Student: One greasy isoleucine stands out on this target, held between a glutamate and an aspartate near the end of its last long helix. The target is a helix-turn-helix domain-containing protein from Enterobacterales, and the binder is an antibody Fv.
Target sequence: MVNNRSFVERFSIKINDIRVEKNLTIEQLADLASVHRTTIGLIIRNERSPSLQMAKQITDALGIHLSEIIAQIEVEIEIDKGID
Starting binder, heavy and light variable domains: VH: QVQLLESGGKLVKPGGSLRLSCAASGFSLFIHIIIWIRQAPGKGLEWISYIFPSGGTTIYADSLMGRFTISRDNAKNSLYLQMNSLRTEDTAVYYCARLEPFITPFGGPGATIGHWGQGTLVTVSS VL: DIVMTQSPLSLPVTPGEPASISCRSSQSLLRRLSNNLLEWYLQKPGQSPQLLIYLAHIRESGVPDRFSGSGSGTDFTLKISRVEAEDAGVYYCMQSRRRQYTFGGGTKVEIK

In silico complex, binder last:
């Protein structure tokens, strides 16, 4: 199936997968990132787009470079497009 | 340090099935695209498939789709290549490898195949 | 799929001499102004392939500067200015312009 997930949707999925891998609850991630618990929940469900600052805070809390996640998402999108 | 280790290669008969494993260490499979590449003995390299970190999205080489399925088990930080209906021409060393994104100077994302496992040999013979 | 054709198939080289390997693609690998999405890999005997060059001309970290890549569009060259014994192996070009990655058939460099 051609994957037409948005950039922000791909970010939300990666953030949540890493959170689960590290055994963090949404509340624990929110505390670590200094972001409100409700906002983390909305971002993970792709119901709110994070600001750039908030994305940085979340990835710092997860111990992952924001730049690395962004680069991976961009490659995924390019491959899914199958540009010919 | 980034490492990939393939296992499960063995002798199988034509028409058989085999599952190869790729164990990752030093990085999270939740971030990186992994690919499978094979090399028949004394022959060149052939790309087989991509697996994306989340959602299990896979893209297969056109000639191989339908017989091979790549998947991941995030709890074990491992990838699998399920090979069915094996033929003698599937005899090869199978590699898993990690794509490395890079920034192009004038636009568009790029990636290289920067980290390769050591490979595992699959022999399909009577 | 984009067909990648390498020549020569085999290249015996005296140590200290230059070596040159050609790679041609059936379609242009150029994206945008100057990004040729072509890579070179070396597979030393008994080892997995390793990246040498990407974007047709950029050396990967740790690759000696005796290796250089050039070319654009459909015609590419890898040069080794002074071949050393450790350079023996099979060299592959690969295109990443399309998601269906394809490799050249390989060039075996042998040290005489």
């Amino acid at each position: 199936m051609v994957n037409n997930r948005s950039f922000v949707e791909r970010f939300s999925i990666k953030i949540n997968d890493i959170r689960v891998e590290k055994n963090l609850t949404i509340e624990q991630l929110a505390d670590l990132a200094s972001v409100h618990r409700t906002t983390i929940g909305l971002i993970i469900r792709n119901e709110r787009s994070p600001s750039l600052q908030m994305a940085k805070q979340i990835t710092d809390a997860l111990g992952i470079h924001l730049s690395e996640i962004i680069a991976q998402i961009e490659v995924e999108i390019e491959i899914d497009k199958g540009i010919d | 340090q980034v490492q990939l280790l393939e296992s499960g290669g063995k002798l199988v008969k034509p028409g058989g099935s085999l599952r190869l494993s790729c164990a990752a260490s030093g990085f999270s499979l939740f971030i990186h695209i992994i690919i499978w590449i094979r090399q028949a003995p004394g022959k060149g390299l052939e790309w087989i498939s991509y697996i994306f970190p989340s959602g299990g999205t896979t893209i297969y080489a056109d000639s191989l789709m339908g017989r091979f399925t790549i998947s991941r088990d995030n709890a074990k930080n491992s990838l699998y290549l399920q090979m069915n209906s094996l033929r003698t021409e599937d005899t090869a060393v199978y590699y898993c490898a990690r794509l490395e994104p890079f920034i192009t100077p004038f636009g568009g994302p790029g990636a290289t195949i920067g980290h390769w496992g050591q490979g595992t040999l699959v022999t399909v013979s009577s | 799929d984009i067909v990648m054709t390498q020549s020569p198939l085999s290249l015996p080289v005296t140590p200290g001499e230059p070596a040159s390997i050609s790679c041609r693609s059936s379609q242009s690998l150029l994206r945008r102004l100057s990004n040729n999405l072509l890579e070179w890999y070396l597979q030393k005997p008994g080892q997995s392939p390793q990246l040498l060059i990407y974007l047709a001309h950029i050396r990967e970290s740790g690759v000696p500067d005796r290796f250089s890549g050039s070319g654009s569009g459909t015609d590419f060259t890898l040069k080794i200015s002074r071949v050393e014994a450790e350079d023996a192996g099979v060299y592959y070009c690969m295109q990443s312009r399309r998601r269906q990655y394809t490799f050249g058939g390989g060039t075996k460099v042998e040290i005489k």
What does the binder do around that isoleucine?

Tutor: It is I79. I'll prefix binder residues with H: or L: and leave target residues bare; numbers run sequentially along each chain. H:Y50, H:F52 and L:R99 all lie against I79, and acids surround it: E76, E78 and D80. Further along, H:CDR1 and H:S54 meet K14, D17, E21 and Q72. Every structure here is a computed model, and every change in binding is a prediction, not a measurement. Each mutant is judged against the incumbent, the best design so far.

Student: Start with Y50G and S54A, both in H:CDR2. H:Y50 covers I79, and H:S54 hydrogen-bonds to D17. What happens?

Tutor: This mutant is expected to be a weaker binder, so the starting design stays the incumbent. H:G50 has no lasting contact with the target, while H:A54 rests against K14 instead of bonding to D17. Glycine has no side chain to cover I79 and alanine has no hydroxyl, so either loss could contribute; the pair can't be separated.

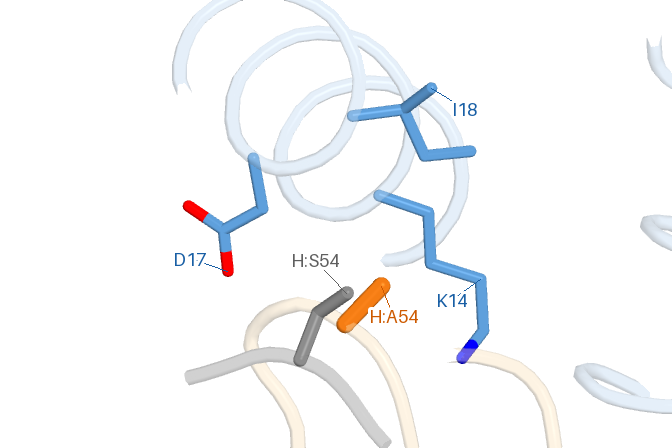
H:S54A near target residues K14, D17 and I18, with the old side chain gray, the new one orange and the target's residues blue. These views use one predicted model apiece and draw its polar contacts as dashes; a bond that most other predictions lack is treated as absent in the text.

Student: Next, I31V with Y50K, both on the heavy chain. H:I31 sits against I18 and Q72, and its backbone hydrogen-bonds to K14. H:Y50 is still on I79.

Tutor: Predicted binding is about unchanged, and the incumbent stays. H:V31 keeps its predecessor's contacts and adds I69, whereas H:K50 only grazes I79. Elsewhere, L:R32 forms a salt bridge with E78. Valine is nearly as greasy as isoleucine, which probably helps it fit here.

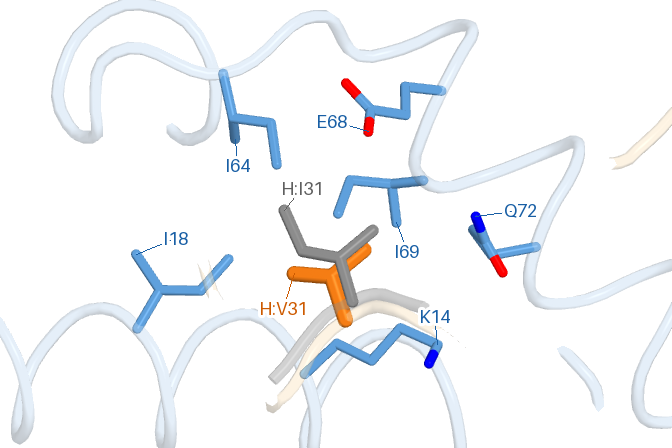
H:I31V near target residues K14, I18, I64, E68, I69 and Q72.

Student: What if H:I31 becomes serine, alongside L:R99D? L:R99 rests on I79 and G82, and its side chain hydrogen-bonds to the backbone of I79.

Tutor: The mutant is predicted to be badly damaging, so nothing carries forward. The model can't place either new residue reliably, so there are no contacts to read. One plausible reason is charge: L:R99D puts an acid where the target is already crowded with acids. H:I31S also gives up a greasy side chain, and its share is unknown.

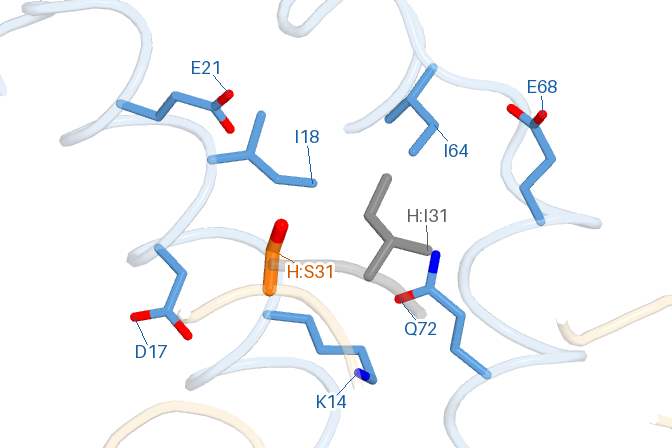
H:I31S near target residues K14, D17, I18, E21, I64, E68 and Q72.

Student: Now P53K and L99I on the heavy chain. H:P53 lies on E76, and H:L99 has only slight contact with Q72 and I79. A lysine among acids sounds appealing.

Tutor: Predicted affinity is lower, though, and the incumbent holds. H:K53 does form a salt bridge, with D17, but H:I99 merely brushes V75, and H:F30 loses its contact with E21. The contacts don't explain the drop. They do show that a new salt bridge is no guarantee of a better prediction.

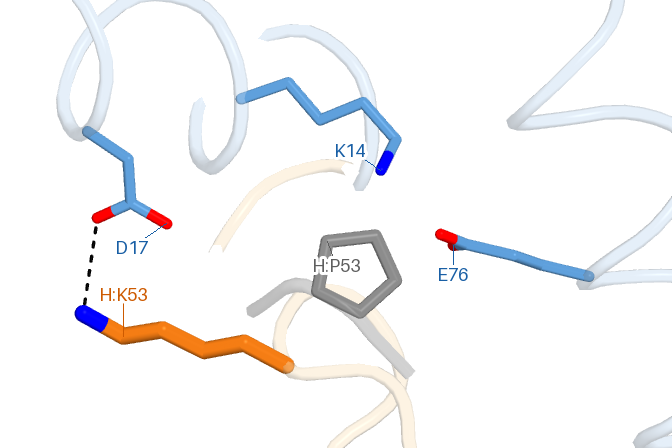
H:P53K near target residues K14, D17 and E76.

Student: I31V returns, this time with Y50I. The old residues touch what they did before: H:I31 meets K14, I18 and Q72, and H:Y50 meets I79.

Tutor: This one is predicted to bind worse, and the incumbent is kept. H:V31 retains only the backbone bond to K14, and H:I50 hardly reaches I79. Since H:I31V was tolerated beside H:Y50K, the comparison points to isoleucine as the poorer choice at H:50. Perhaps lysine's positive charge suits the acids around I79, while isoleucine offers neither charge nor an aromatic ring.

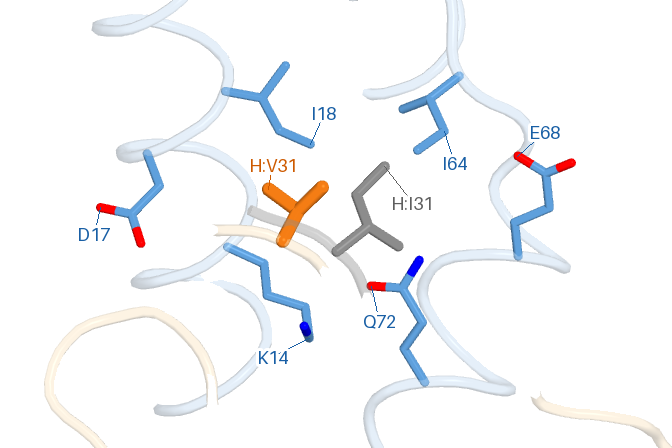
H:I31V near target residues K14, D17, I18, I64, E68 and Q72.

Student: Then F52Y with A111T. H:F52 covers E76, I79 and D80; H:A111 lies on V75.

Tutor: A weaker binder is expected, so neither mutation is kept. H:Y52 holds all the old contacts and adds hydrogen bonds to D80 and, through its side chain, to the backbone of E76. H:T111 stays on V75. Meanwhile H:H32 loses its contacts with E68 and Q72. The local gains don't account for the result, and the paired mutations hide which one matters.

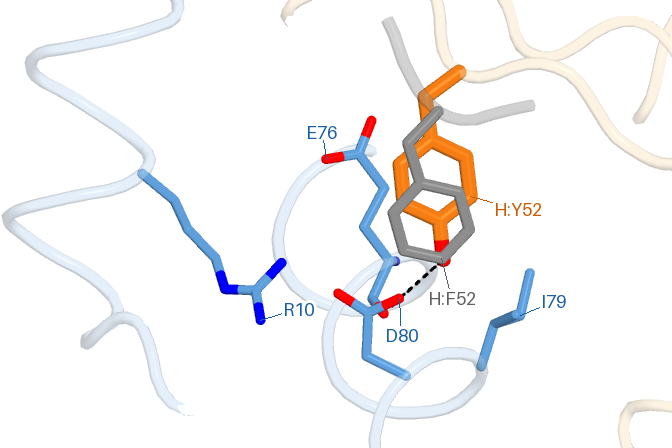
H:F52Y near target residues R10, E76, I79 and D80.

Student: What about I31H with S54D? H:I31 uses its backbone on K14 and its side chain on I18 and Q72, while H:S54 bonds to D17.

Tutor: Predicted binding is weaker, and the incumbent remains. H:H31 touches D17 and I18 and hydrogen-bonds to E21, but gives up K14 and Q72. H:D54 swaps D17 for a salt bridge with R5. A likely factor is that histidine is more polar than isoleucine and suits the greasy part of this spot less well, though H:S54D may share the blame.

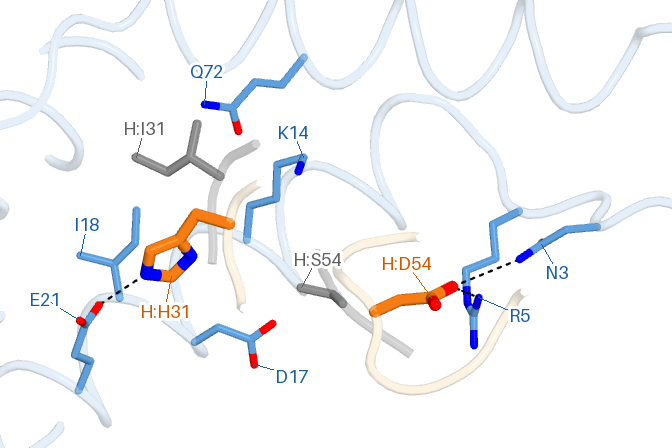
H:I31H and H:S54D near target residues N3, R5, K14, D17, I18, E21 and Q72.

Student: Next come F30N and G55V. H:F30 rests against D17 and E21, and H:G55 just reaches R5.

Tutor: The pair is predicted to be advantageous and becomes the new incumbent, so H:N30 and H:V55 carry forward. H:N30 keeps D17 but drops E21, and H:V55 now lies firmly against R5. A polar asparagine may sit more comfortably beside an acid than phenylalanine does, but the gain belongs to the pair.

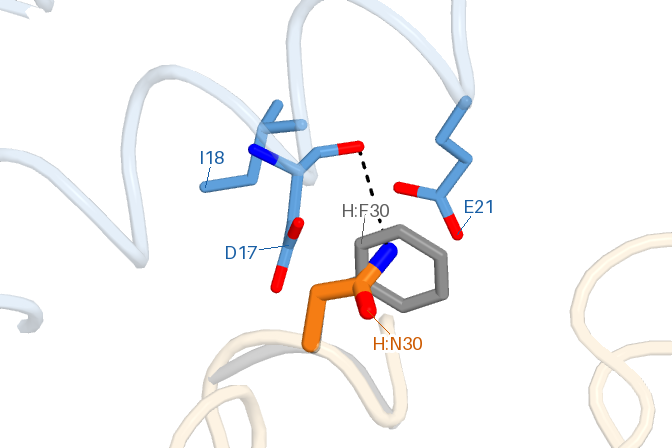
H:F30N near target residues D17, I18 and E21.

Student: On that new background, take I31K with L:R99G. H:I31 now touches I18, E68 and I69 and keeps its backbone bond to K14; L:R99 lies on I79.

Tutor: Predicted affinity falls by a large margin, and the incumbent stands. Again neither new residue can be placed with confidence. Lysine puts a charge where a greasy side chain sat, and that may be part of the trouble, but losing the arginine could matter just as much.

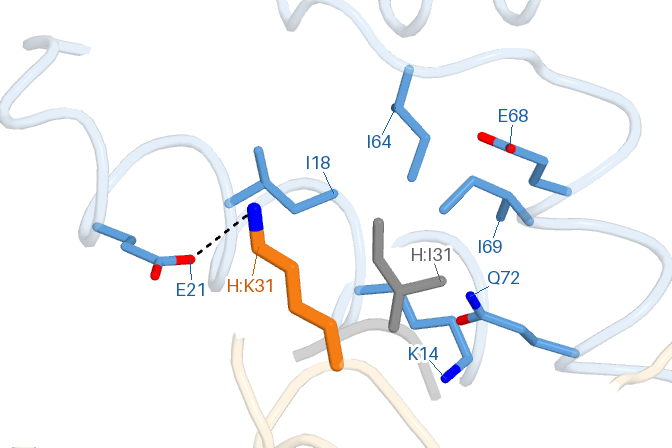
H:I31K near target residues K14, I18, E21, I64, E68, I69 and Q72.

Student: Try N30K with T57D. H:N30 sits on D17, and H:T57 has a fleeting contact with M1.

Tutor: It is predicted to bind worse, so H:N30 and H:T57 stay. H:K30 gains a salt bridge with D17, yet H:D57 has no lasting contact, and the backbone bond from H:I33 to Q72 disappears. The contacts don't say which change costs more.

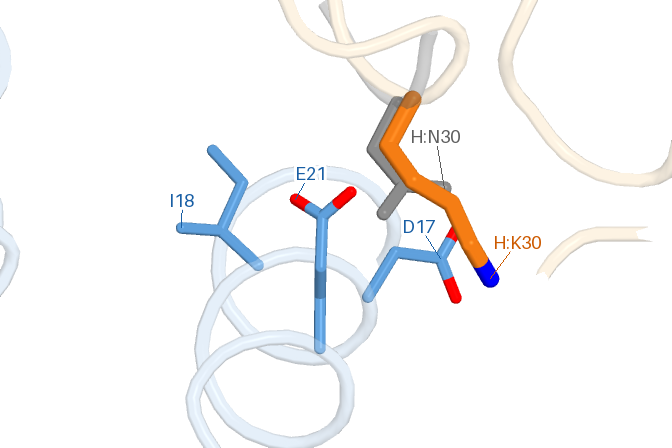
H:N30K near target residues D17, I18 and E21.

Student: Now two on the light chain, R32N and R99K. L:R32 has no steady contact in this incumbent, and L:R99 covers I79.

Tutor: These are predicted to be tolerated, with no real change, so the incumbent is left as it is. L:N32 still touches nothing, and L:K99 still covers I79. Lysine keeps the positive charge and a long side chain, which probably explains why it can stand in for arginine.

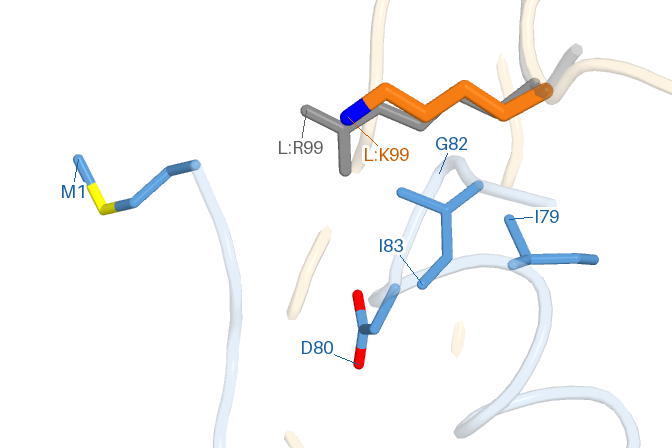
L:R99K near target residues M1, I79, D80, G82 and I83.

Student: H32N and L99V, both heavy. H:H32 hydrogen-bonds to E68 and lies on E68 and Q72; H:L99 lightly touches Q72 and I79.

Tutor: The mutant is expected to be a weaker binder, and the incumbent holds. H:N32 keeps Q72 but loses E68, and H:V99 has only slight contact with Q72 and V75. New contacts appear too, from H:V55 to I13 and L:R98 to I83, so the tally gives no clean reason.

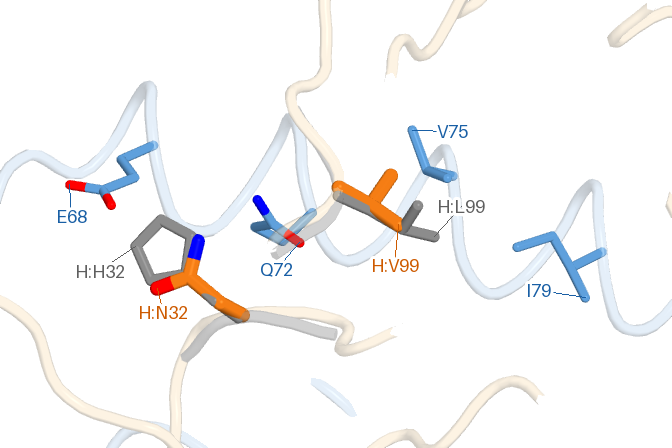
H:H32N and H:L99V near target residues E68, Q72, V75 and I79.

Student: Then P53G with P101V. H:P53 only skims K14 and E76, while H:P101 sits on A71, Q72 and V75.

Tutor: Predicted binding is stronger, so H:G53 and H:V101 join H:N30 and H:V55 in the new incumbent. Both new residues touch the same target residues as before. Around them, H:I31 regains Q72, H:S54 meets D17 and H:I103 meets A71, while H:H32 loses its bond to E68. That bond is therefore not essential in the model. Valine is a greasy match for A71 and V75, but the contacts don't show which mutation helps.

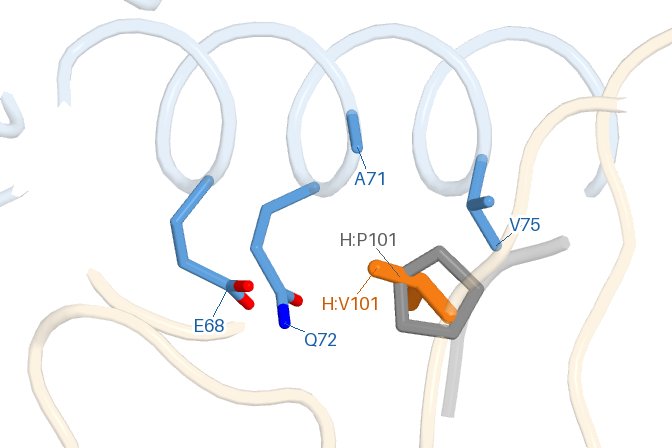
H:P101V near target residues E68, A71, Q72 and V75.

Student: With that incumbent, consider F52L and P105E. H:F52 covers E76, I79 and D80; H:P105 touches nothing steadily.

Tutor: Predicted affinity is lower, and the incumbent stays. H:L52 keeps E76 and I79 but loses D80, and H:E105 still has no steady contact. Leucine is smaller and lacks the aromatic ring, a possible reason for the drop, though H:P105E is not cleared.

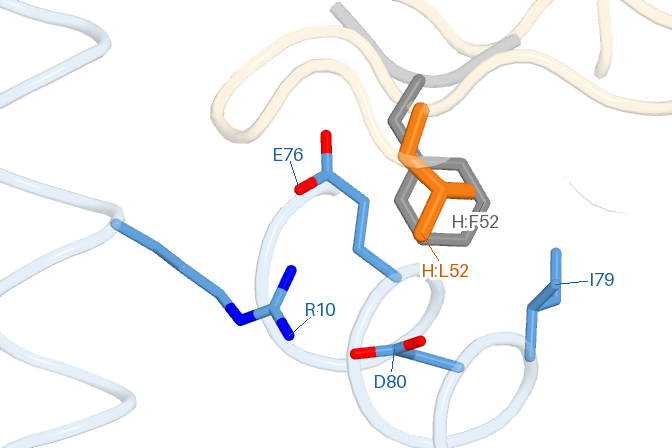
H:F52L near target residues R10, E76, I79 and D80.

Student: And F52L again, with L:L33K? H:F52 has the same three neighbours, and L:L33 doesn't steadily touch the target.

Tutor: This is predicted to be severely damaging, so the incumbent is unchanged. H:L52 keeps all three neighbours this time, and L:K33 makes no target contact, so the contacts don't explain the size of the loss. The drop is larger than with H:P105E, which casts suspicion on the buried-type leucine giving way to a charge at L:33.

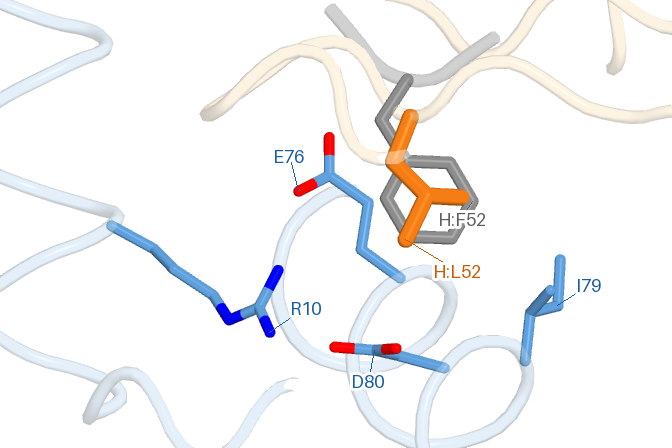
H:F52L near target residues R10, E76, I79 and D80.

Student: So which design finishes on top?

Tutor: The one carrying H:F30N, H:P53G, H:G55V and H:P101V. It is predicted to bind far better than the start, and its modelled interface is moderately confident.
Final binder: VH: QVQLLESGGKLVKPGGSLRLSCAASGFSLNIHIIIWIRQAPGKGLEWISYIFGSVGTTIYADSLMGRFTISRDNAKNSLYLQMNSLRTEDTAVYYCARLEVFITPFGGPGATIGHWGQGTLVTVSS VL: DIVMTQSPLSLPVTPGEPASISCRSSQSLLRRLSNNLLEWYLQKPGQSPQLLIYLAHIRESGVPDRFSGSGSGTDFTLKISRVEAEDAGVYYCMQSRRRQYTFGGGTKVEIK

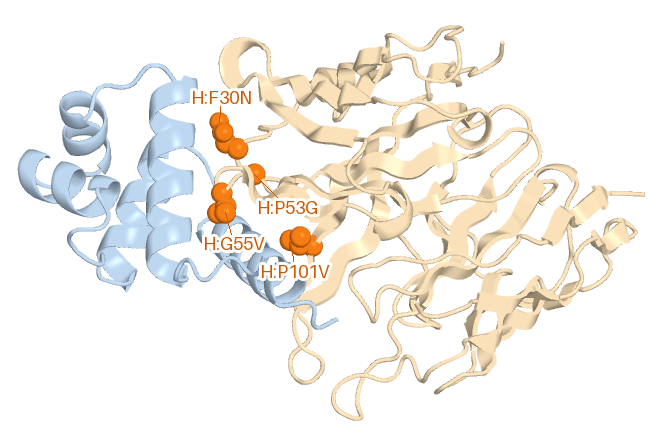
The whole final complex, with the target pale blue, the binder pale orange and the side chains that differ from the start as orange spheres.

Student: What does this target want from a binder?

Tutor: The predictions favor a greasy side chain at H:31, against I18, I69 and Q72. Isoleucine is the safest choice and valine can pass, while serine, histidine and lysine all appear in weaker mutants. Around I79, they favor phenylalanine at H:52, since tyrosine and leucine both come with losses. At H:50 tyrosine stays, lysine looks tolerable, and glycine or isoleucine looks poor. L:99 seems to want a long, positive side chain: arginine or lysine, not aspartate or glycine.

Near D17, asparagine at H:30 and serine at H:54 are favored, with valine at H:55 against R5 and at H:101 against A71 and V75. Glycine at H:53 belongs to a winning pair, whereas lysine there doesn't pay off despite its salt bridge. Avoid trading greasy contacts for charge, and don't count on one new polar bond to rescue a design. Most of these mutations were tested in pairs, so each single-position lesson remains provisional.